# Mutating a nanobody against RsfS

The target is ribosomal silencing factor RsfS from Nitrospirales.

Target sequence: MNPRSKALEAAQAAIETKARDIVIFEVGELTTIADYMVICSAQSHRQVQAVMRHVENRLKNLKTLPQSIEGTEAAVWILMDYGDIMVHIFTNDIREYYGLDSVWGDAPSQVFENEPSTMAAGRTMG

Starting nanobody, numbered sequentially along the chain: QVQLVESGGGLVQPGGRLRLSCAASGFIELILVVQWYRQSPGTERELVAAIRAHNGATDYGDSVKGRFTISRDNAKTTVYLEMNSLKPEDTATYYCSAILFPKEYWGRGTQVTVSS

In silico complex, binder last:
């Protein structure tokens, strides 16, 4: 599976686990570390771990395994290293602290949002 | 790869001052945080100060607040630790570290000795 497809599948898994502020940065022209960075936020340590597990399971079903996963115990910042892509899952405060998005501010990026559920949306139709 | 080289350590009397430097080279554009740690024999390594690359915000350990100042030069290649009102308790090896996703890099350390 090519790197862009891996990044998109990881972002989709993050969407499905209700991660917020999901962004893919295309970084291959700026660094040799990876081709894509997937960055997202979760509201709790438990949700950070849940996002990580869903990303891992989704990519494993597509025969893609990480080279390493770091930060799972504290679960304030999990890094999933697939070699050609990296997936960063933060709590909101830790994402702000490190400012990783700012490192890639000049890279092409794609933003993803969760679709509101009918219960969560609070729309007039109820 | 990033390399960190500390300098500026030495022997100083109580109440004195020193300025430590941490010179960084390599892929420095990817540095997220630069930190100073210290360690005395028989103790655990403790965080002294940190500076965040994206906004310049600083953090300090409780034992050094008001006496130490971390800063970074305009070229972002050198981080400084200004140490004032030094006490014998500040005697330690001081280490510079940089968080460069996904890795953390360490310098070799510089000795600070505060003794009369």
């Amino acid at each position: 599976m090519n790197p862009r497809s891996k990044a998109l599948e990881a972002a989709q898994a993050a969407i499905e686990t209700k991660a917020r502020d999901i962004v893919i940065f295309e970084v291959g022209e700026l660094t040799t570390i990876a081709d894509y960075m997937v960055i997202c936020s979760a509201q709790s340590h438990r949700q950070v771990q849940a996002v990580m597990r869903h990303v891992e399971n989704r990519l494993k079903n597509l025969k893609t395994l990480p080279q390493s996963i770091e930060g799972t115990e504290a679960a304030v910042w999990i890094l999933m290293d697939y070699g050609d892509i990296m997936v960063h899952i933060f709590t909101n405060d830790i994402r702000e602290y490190y400012g990783l998005d700012s490192v890639w501010g000049d890279a092409p990026s794609q933003v993803f949002e969760n679709e509101p559920s009918t219960m969560a949306a609070g729309r007039t139709m109820g | 790869q990033v390399q960190l080289v500390e300098s500026g350590g030495g022997l100083v009397q109580p109440g004195g001052r020193l300025r430590l430097s941490c010179a960084a080279s390599g892929f420095i554009e990817l540095i997220l945080v630069v930190q100073w740690y210290r360690q005395s024999p028989g103790t655990e390594r403790e965080l002294v100060a940190a500076i965040r690359a994206h906004n310049g915000a600083t953090d300090y350990g409780d034992s050094v607040k008001g006496r130490f100042t971390i800063s970074r030069d305009n070229a972002k290649t050198t981080v400084y630790l200004e140490m004032n009102s030094l006490k014998p308790e500040d005697t330690a090896t001081y280490y510079c570290s940089a968080i460069l996703f996904p890795k953390e890099y360490w310098g070799r350390g510089t000795q600070v000795t505060v003794s009369s």

All structures and outcomes here are computed predictions, not measurements, and real binding may differ.

## Trial 1

Should I prioritize a binder that changes glycine 56 to aspartate and proline 102 to alanine?

Yes, predicted binding rises, and this variant becomes the current lead. In the binder's CDR3 loop, Pro102 rests against target Leu79, whereas Ala102 meets target Trp77. Binder Leu30 also gains contact with target Ile33, and binder Lys103 with target Glu70. Position 56, in CDR2, has no stable contact before or after. Removing the rigid proline may let CDR3 settle differently, but the two mutations are not tested separately.

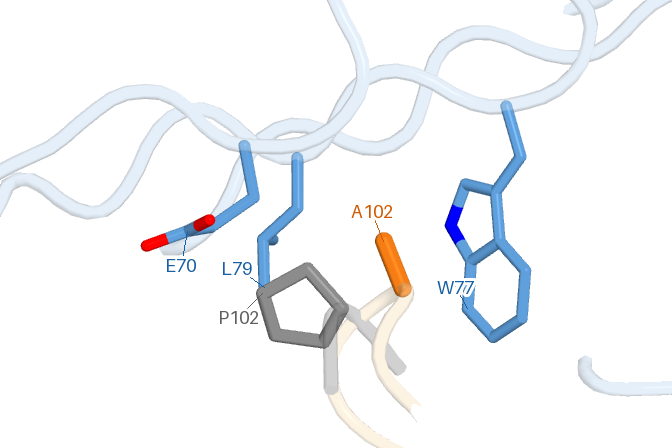
Proline 102 to alanine, with the old binder laid onto the new pose, the old side chain gray, the new one orange, and target Glu70, Trp77 and Leu79 blue. In every panel, a dashed line is a polar contact in that particular model; a bond that most other predictions lack is treated as absent in the text.

## Trial 2

For binding to the target, is the asparagine 55 to aspartate variant an upgrade or a downgrade?

It is a predicted upgrade, and the mutation is kept. This CDR2 change adds a negative charge with little change in shape. Neither side chain touches the target consistently, and neighboring binder His54 loses its packing against target Tyr98, so the contacts do not explain the gain.

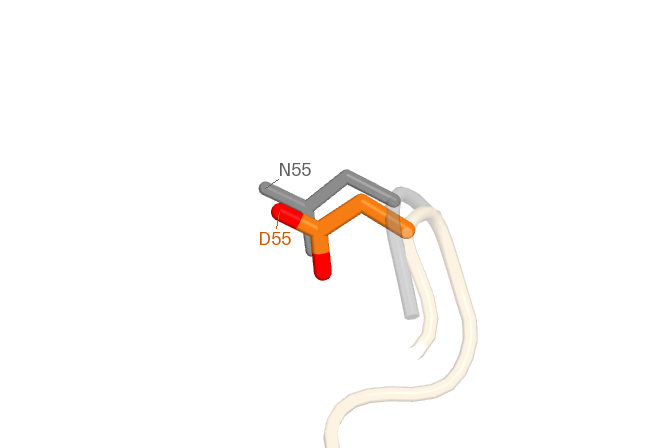
Asparagine 55 to aspartate, with no target residue near enough to draw.

## Trial 3

Does changing phenylalanine 27 to tyrosine and leucine 100 to asparagine reduce the binder's hold on the target?

Yes, the modelled hold is greatly reduced, and the current lead stays. In CDR1, Phe27 lies against target Ile33, but Tyr27 finds no regular partner. CDR3 position 100 only grazes target Trp77 either way. Binder Leu30, Phe101 and Ala102 lose target Ile33, Leu79 and Trp77, respectively, and new contacts with target Thr31, Met37 and Val103 apparently do not compensate. Both mutations add polarity, and either could be responsible.

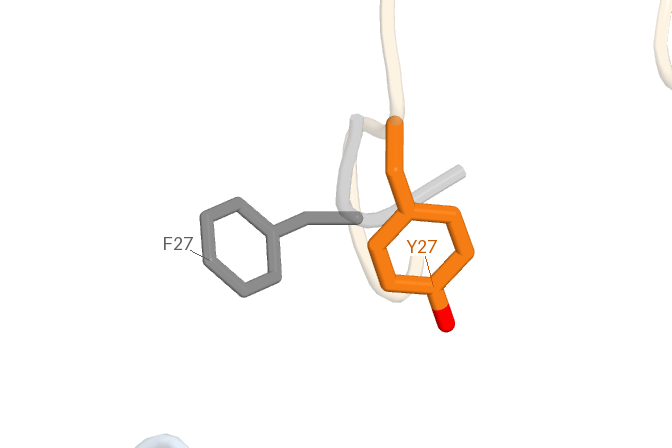
Phenylalanine 27 to tyrosine, with the old binder overlaid on the new pose and no target residue close enough to show.

## Trial 4

Should phenylalanine 101 to isoleucine be a priority when choosing binders to make?

No, expected binding falls sharply, so the mutation is dropped. Phe101 in CDR3 sits against a hydrophobic patch formed by target Ile33, Leu79 and Met86. With Ile101, the binder cannot be placed reliably on the target. Isoleucine is also hydrophobic, so the likely problem is shape: it branches right next to the backbone.

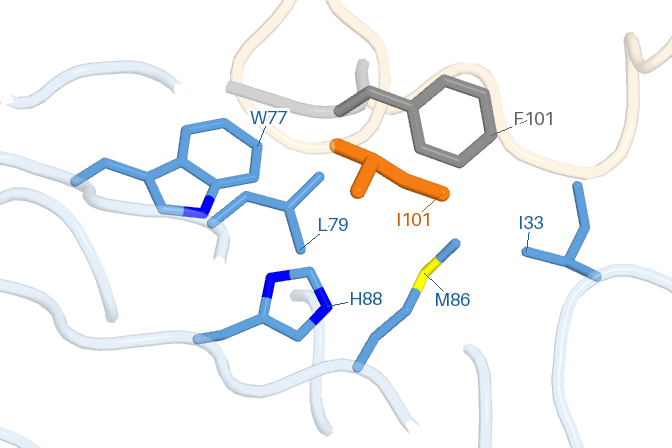
Phenylalanine 101 to isoleucine, beside target Ile33, Trp77, Leu79, Met86 and His88.

## Trial 5

Is arginine 52 to threonine an upgrade or a downgrade for binding?

It is a large predicted downgrade, and Arg52 stays. Both residues at this CDR2 position touch target Tyr97, and binder Phe101 even adds target Met37, Trp77 and His88. The contacts alone therefore leave the loss unexplained. One possibility is that long, positively charged arginine covers the tyrosine ring better than short threonine can.

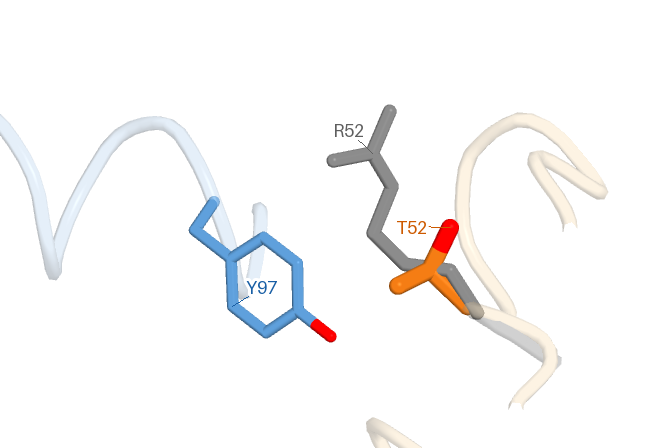
Arginine 52 to threonine, next to target Tyr97.

## Trial 6

Does phenylalanine 101 to leucine loosen the binder's hold?

No, the hold is predicted to become firmer, and Leu101 joins the current lead. It keeps phenylalanine's contacts with target Ile33, Leu79 and Met86, while binder Glu29 gains packing against target Thr31. Leucine and phenylalanine both branch one carbon farther from the backbone than isoleucine does. That geometry seems to suit this patch, which evidently does not need an aromatic ring.

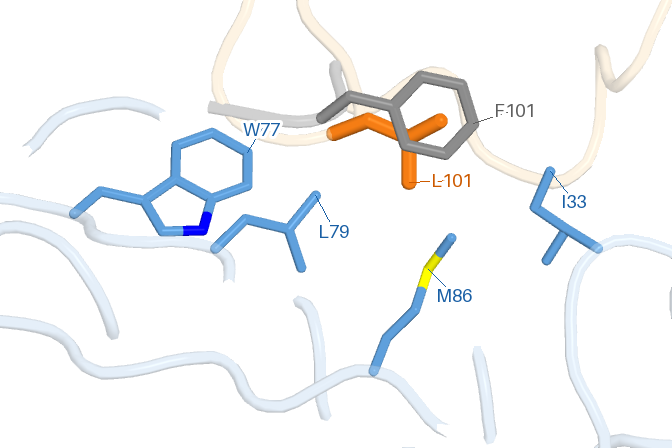
Phenylalanine 101 to leucine, among target Ile33, Trp77, Leu79 and Met86.

## Trial 7

Should I prioritize the combination of leucine 30 to phenylalanine, leucine 32 to valine and valine 33 to leucine?

No, computed binding falls, and this CDR1 variant is set aside. Phe30 retains target Ile33 and Trp104 and adds target Thr31 and Met37. The shorter Val32 keeps target Trp77 and Tyr98 but loses target Leu100, while Leu33 reaches target Tyr97 as well as Tyr98.

Two hydrogen bonds disappear, from binder Glu29 to target Thr31 and from binder His54 to the backbone of target Tyr97. These losses may outweigh the added packing, though no single mutation can be blamed.

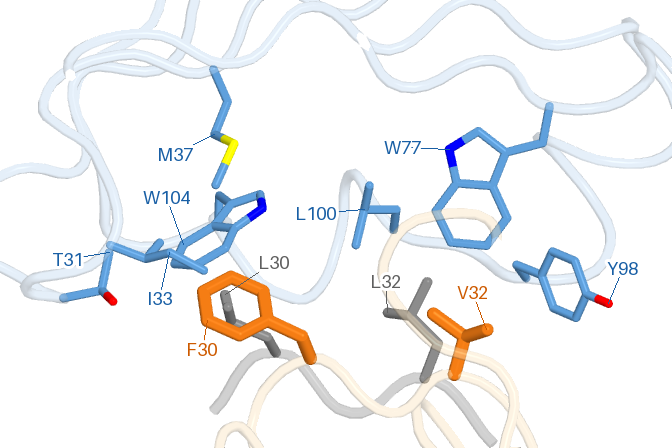
Leucine 30 to phenylalanine and leucine 32 to valine, with target Thr31, Ile33, Met37, Trp77, Tyr98, Leu100 and Trp104.

## Trial 8

Is valine 33 to serine, paired with leucine 100 to arginine, an upgrade or a downgrade?

The pair is a steep downgrade in predicted binding and is not kept. Ser33 still touches target Tyr98 but offers its ring less nonpolar surface than valine. Arg100 brushes target Ile33 instead of Trp77, bringing a charge near a hydrophobic residue. Either change could be costly. Binder Phe27 also loses target Ile33, and the hydrogen bond from binder His54 shifts from the backbone of target Tyr97 to that of Tyr98.

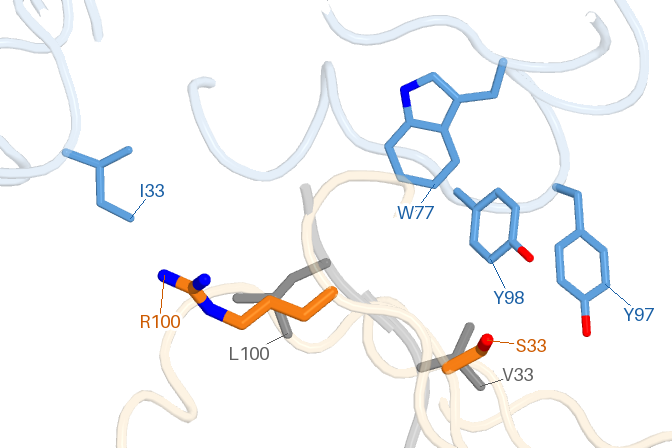
Valine 33 to serine and leucine 100 to arginine, with target Ile33, Trp77, Tyr97 and Tyr98.

## Trial 9

Do leucine 32 to asparagine, aspartate 56 to glycine and alanine 102 to isoleucine together weaken the hold?

Yes, the expected hold is reduced, so the current lead stands. Binder Leu32 spans target Trp77, Tyr98 and Leu100, of which polar Asn32 keeps only Tyr98. Position 56 still has no stable contact. Ile102 adds target Glu70 and Leu79 to alanine's contact with Trp77, but binder Leu101 loses target Ile33 and Leu79, and binder Ile99 loses target Trp77. Thinner CDR1 packing and crowding in CDR3 are both plausible causes.

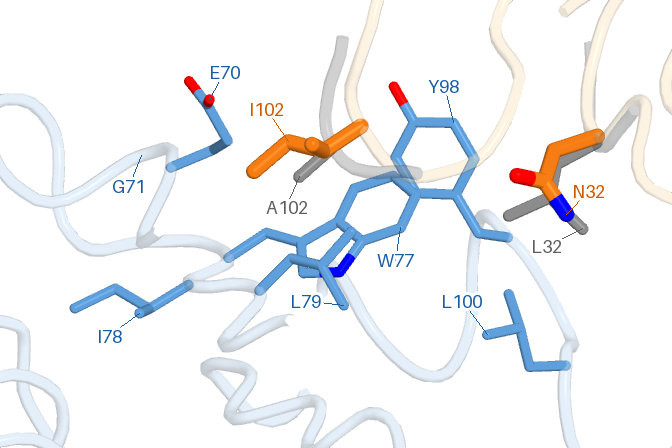
Alanine 102 to isoleucine and leucine 32 to asparagine, with target residues including Glu70, Trp77, Leu79, Tyr98 and Leu100.

## Trial 10

Does a variant with glutamate 29 to serine, leucine 32 to asparagine and alanine 102 to lysine deserve priority?

No, predicted binding drops steeply, and all three are discarded. In the current lead, Glu29 in CDR1 hydrogen-bonds to target Thr31, Leu32 contacts target Trp77, Tyr98 and Leu100, and Ala102 also meets that tryptophan. The variant has no dependable pose, so its contacts are unknown. Shortening a hydrogen-bonding side chain while making two nonpolar ones polar may remove too much at once.

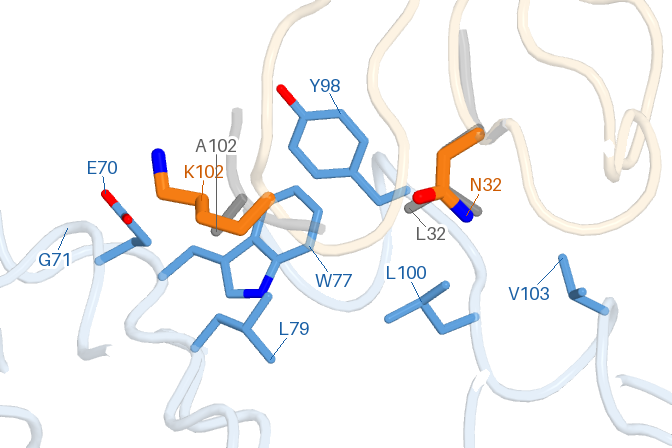
Leucine 32 to asparagine and alanine 102 to lysine, near target residues including Glu70, Trp77, Leu79, Tyr98 and Leu100.

## Trial 11

Does isoleucine 99 to threonine count as an upgrade or a downgrade?

Neither; the prediction is a sideways move, and the current lead keeps Ile99. Both residues at this CDR3 position lie against target Trp77 and Tyr98, and binder Val33 picks up target Tyr97. Threonine branches next to the backbone as isoleucine does, which may preserve enough of the fit despite its hydroxyl group.

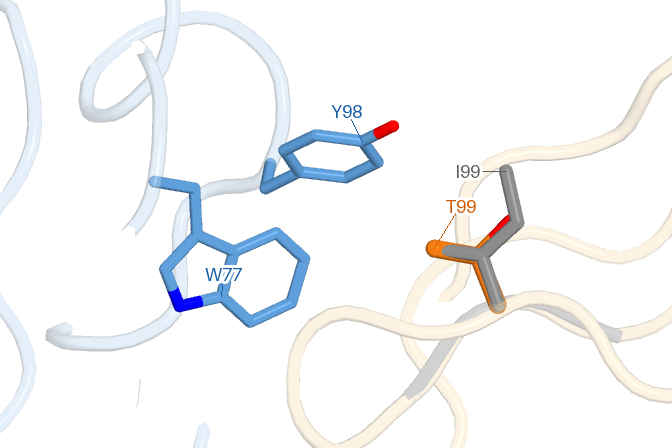
Isoleucine 99 to threonine, beside target Trp77 and Tyr98.

## Trial 12

Is the hold reduced by combining phenylalanine 27 to tryptophan, arginine 52 to glutamine and isoleucine 99 to asparagine?

Yes, the computed hold is far weaker, and nothing carries forward. The original residues, one from each binding loop, contact target Ile33, Tyr97, and the Trp77 and Tyr98 pair, respectively. The variant's placement is too uncertain to assign new contacts. Losing Arg52 is costly in trial 5 and may be again, but extra bulk at 27 or an amide at 99 could also contribute.

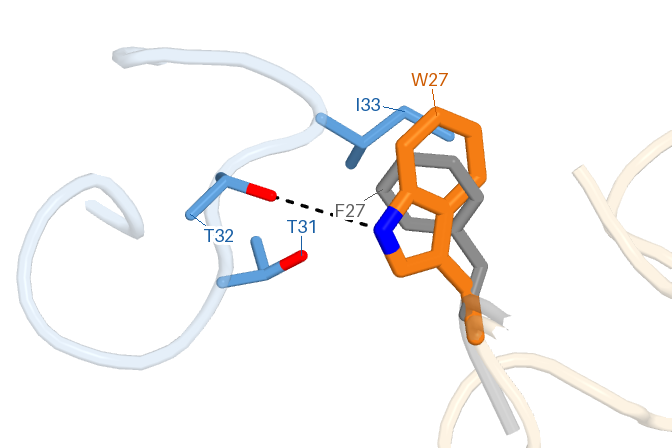
Phenylalanine 27 to tryptophan, with target Thr31, Thr32 and Ile33.

## Trial 13

Should I prioritize phenylalanine 27 to histidine together with isoleucine 28 to valine and valine 33 to leucine?

Yes, modelled binding rises, and all three CDR1 mutations enter the current lead. His27 keeps the contact with target Ile33 and adds target Thr32, a polar neighbor that may suit its ring. Binder Leu33 covers target Tyr97 and Tyr98, where valine reaches only the latter. Position 28 has no lasting contact in either form. The wider coverage may explain the gain, but no mutation is isolated, and Leu33 also appears in the unfavorable combination of trial 7.

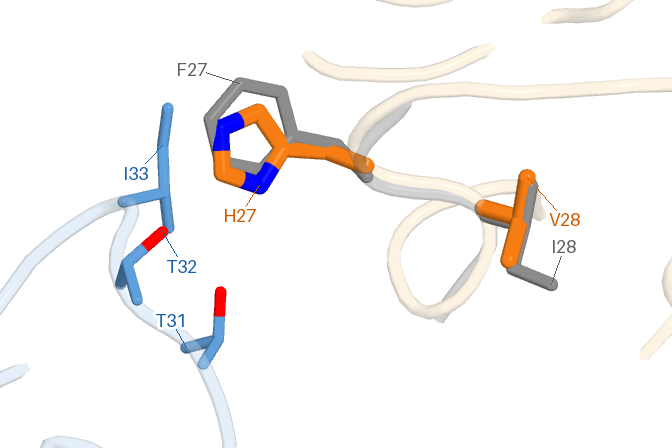
Phenylalanine 27 to histidine and isoleucine 28 to valine, with target Thr31, Thr32 and Ile33.

## Trial 14

For binding, is the leucine 100 to isoleucine variant a step up or a step down?

It is a predicted step down, so the binder keeps Leu100. Leucine only skims target Trp77, and isoleucine makes no consistent contact. Binder His27 and Glu29 lose packing against target Thr32 and Thr31, respectively, although binder Ala102 gains target Leu79 and binder Lys103 forms a salt bridge with target Glu70. The effect seems indirect, perhaps a shift in CDR3 that costs CDR1 its fit.

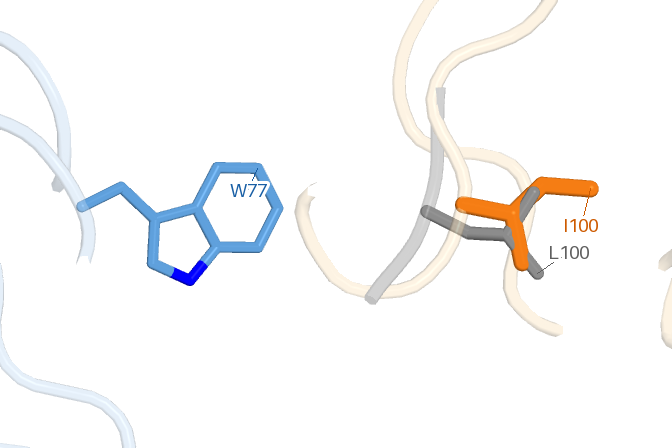
Leucine 100 to isoleucine, near target Trp77.

## Trial 15

Does leucine 33 to tryptophan reduce how well the binder holds on?

Yes, the predicted hold is reduced, and the binder retains Leu33. Tryptophan keeps the packing against target Tyr97 and Tyr98 and adds a hydrogen bond to the Tyr97 backbone, while binder His54 gains target Ser102. However, binder Arg52 loses target Tyr97. The bulky ring may displace an interaction worth more than those it brings.

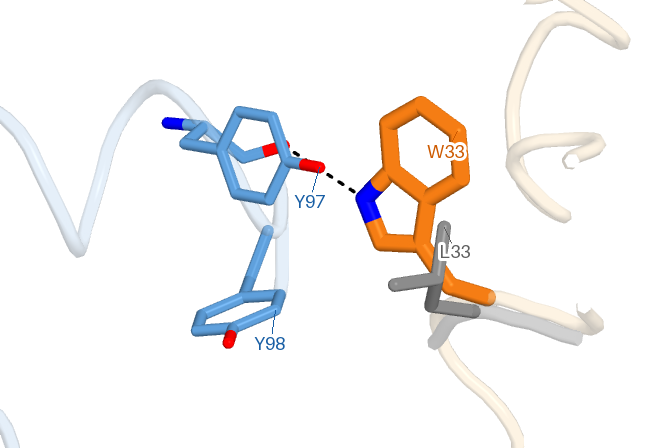
Leucine 33 to tryptophan, alongside target Tyr97 and Tyr98.

## Trial 16

Is isoleucine 99 to tyrosine worth prioritizing?

No, expected binding falls a long way, and the mutation is rejected. Tyr99 touches target Trp77 and Tyr98 just as isoleucine does, so the contacts offer no explanation. Since the smaller threonine is tolerated, a large ring may fit poorly beside these two aromatic residues.

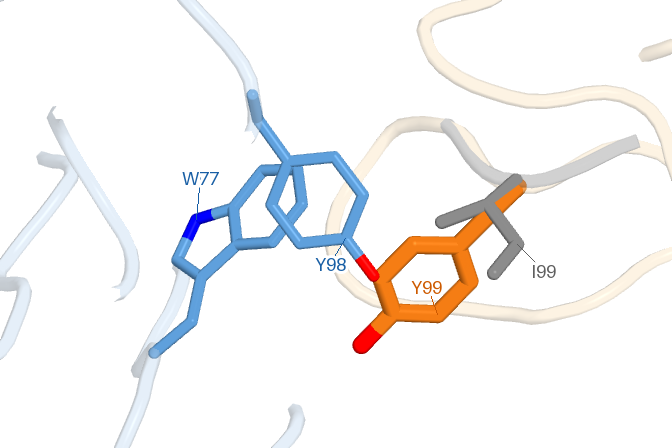
Isoleucine 99 to tyrosine, with target Trp77 and Tyr98.

## Trial 17

Taken together, are histidine 27 to phenylalanine, leucine 30 to phenylalanine and isoleucine 99 to valine an upgrade or a downgrade?

They are a large predicted downgrade, leaving the current lead unchanged. Phe27 keeps target Ile33 but loses Thr32, Phe30 adds target Thr31 and Met37, and Val99 retains target Trp77 and Tyr98. Binder Glu29 loses its hydrogen bond and packing with target Thr31, and binder Leu101 loses target Met86. Glu29 suffers the same loss alongside Phe30 in trial 7, suggesting that the ring crowds it out, though neither trial tests Phe30 alone.

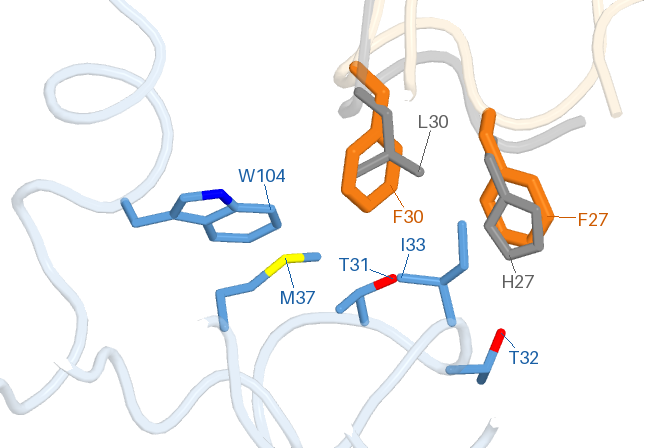
Leucine 30 to phenylalanine and histidine 27 to phenylalanine, with target Thr31, Thr32, Ile33, Met37 and Trp104.

## What the predictions favor

The best design comes from trial 13 and is predicted to bind far better than the starting nanobody. It carries His27, Val28, Leu33, Asp55, Asp56, Leu101 and Ala102.

Final sequence: QVQLVESGGGLVQPGGRLRLSCAASGHVELILLVQWYRQSPGTERELVAAIRAHDDATDYGDSVKGRFTISRDNAKTTVYLEMNSLKPEDTATYYCSAILLAKEYWGRGTQVTVSS

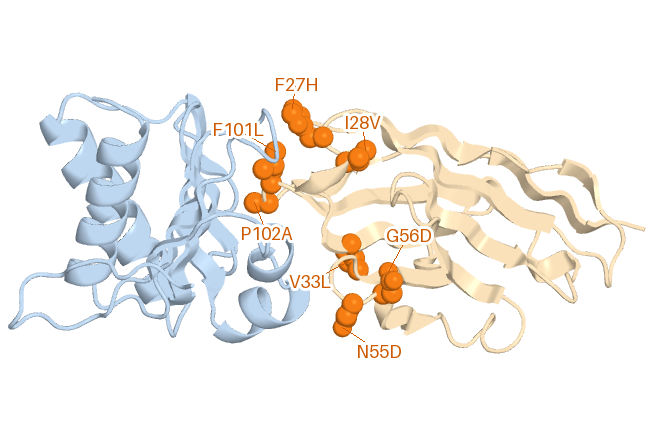
The final complex, with the target pale blue, the binder pale orange and side chains that differ from the start as orange spheres.

The predictions favor medium-sized nonpolar side chains over this largely hydrophobic site. Binder Leu101 covers target Ile33, Leu79 and Met86, and binder Leu30 meets target Ile33 and Trp104. Binder Leu32, Leu33 and Ile99, helped by the small Ala102, cover the aromatic surface of target Trp77, Tyr97 and Tyr98. Threonine is also tolerated at binder position 99.

Around this core, the favored binder uses polar side chains: His27 against target Thr32 and Ile33, Arg52 against target Tyr97, and Lys103 against target Glu70. Its Glu29 hydrogen-bonds to target Thr31, and its His54 to the backbone of target Tyr97. Binder Asp55 helps without a stable contact.

The single binder changes to avoid are isoleucine at 100 or 101, threonine at 52, tryptophan at 33 and tyrosine at 99. Phenylalanine at 30, asparagine at 32 and serine at 33 are suspect, though tested only in combinations. Overall, the predictions favor side chains that fit while preserving their neighbors' interactions over larger ones that simply touch more of the target.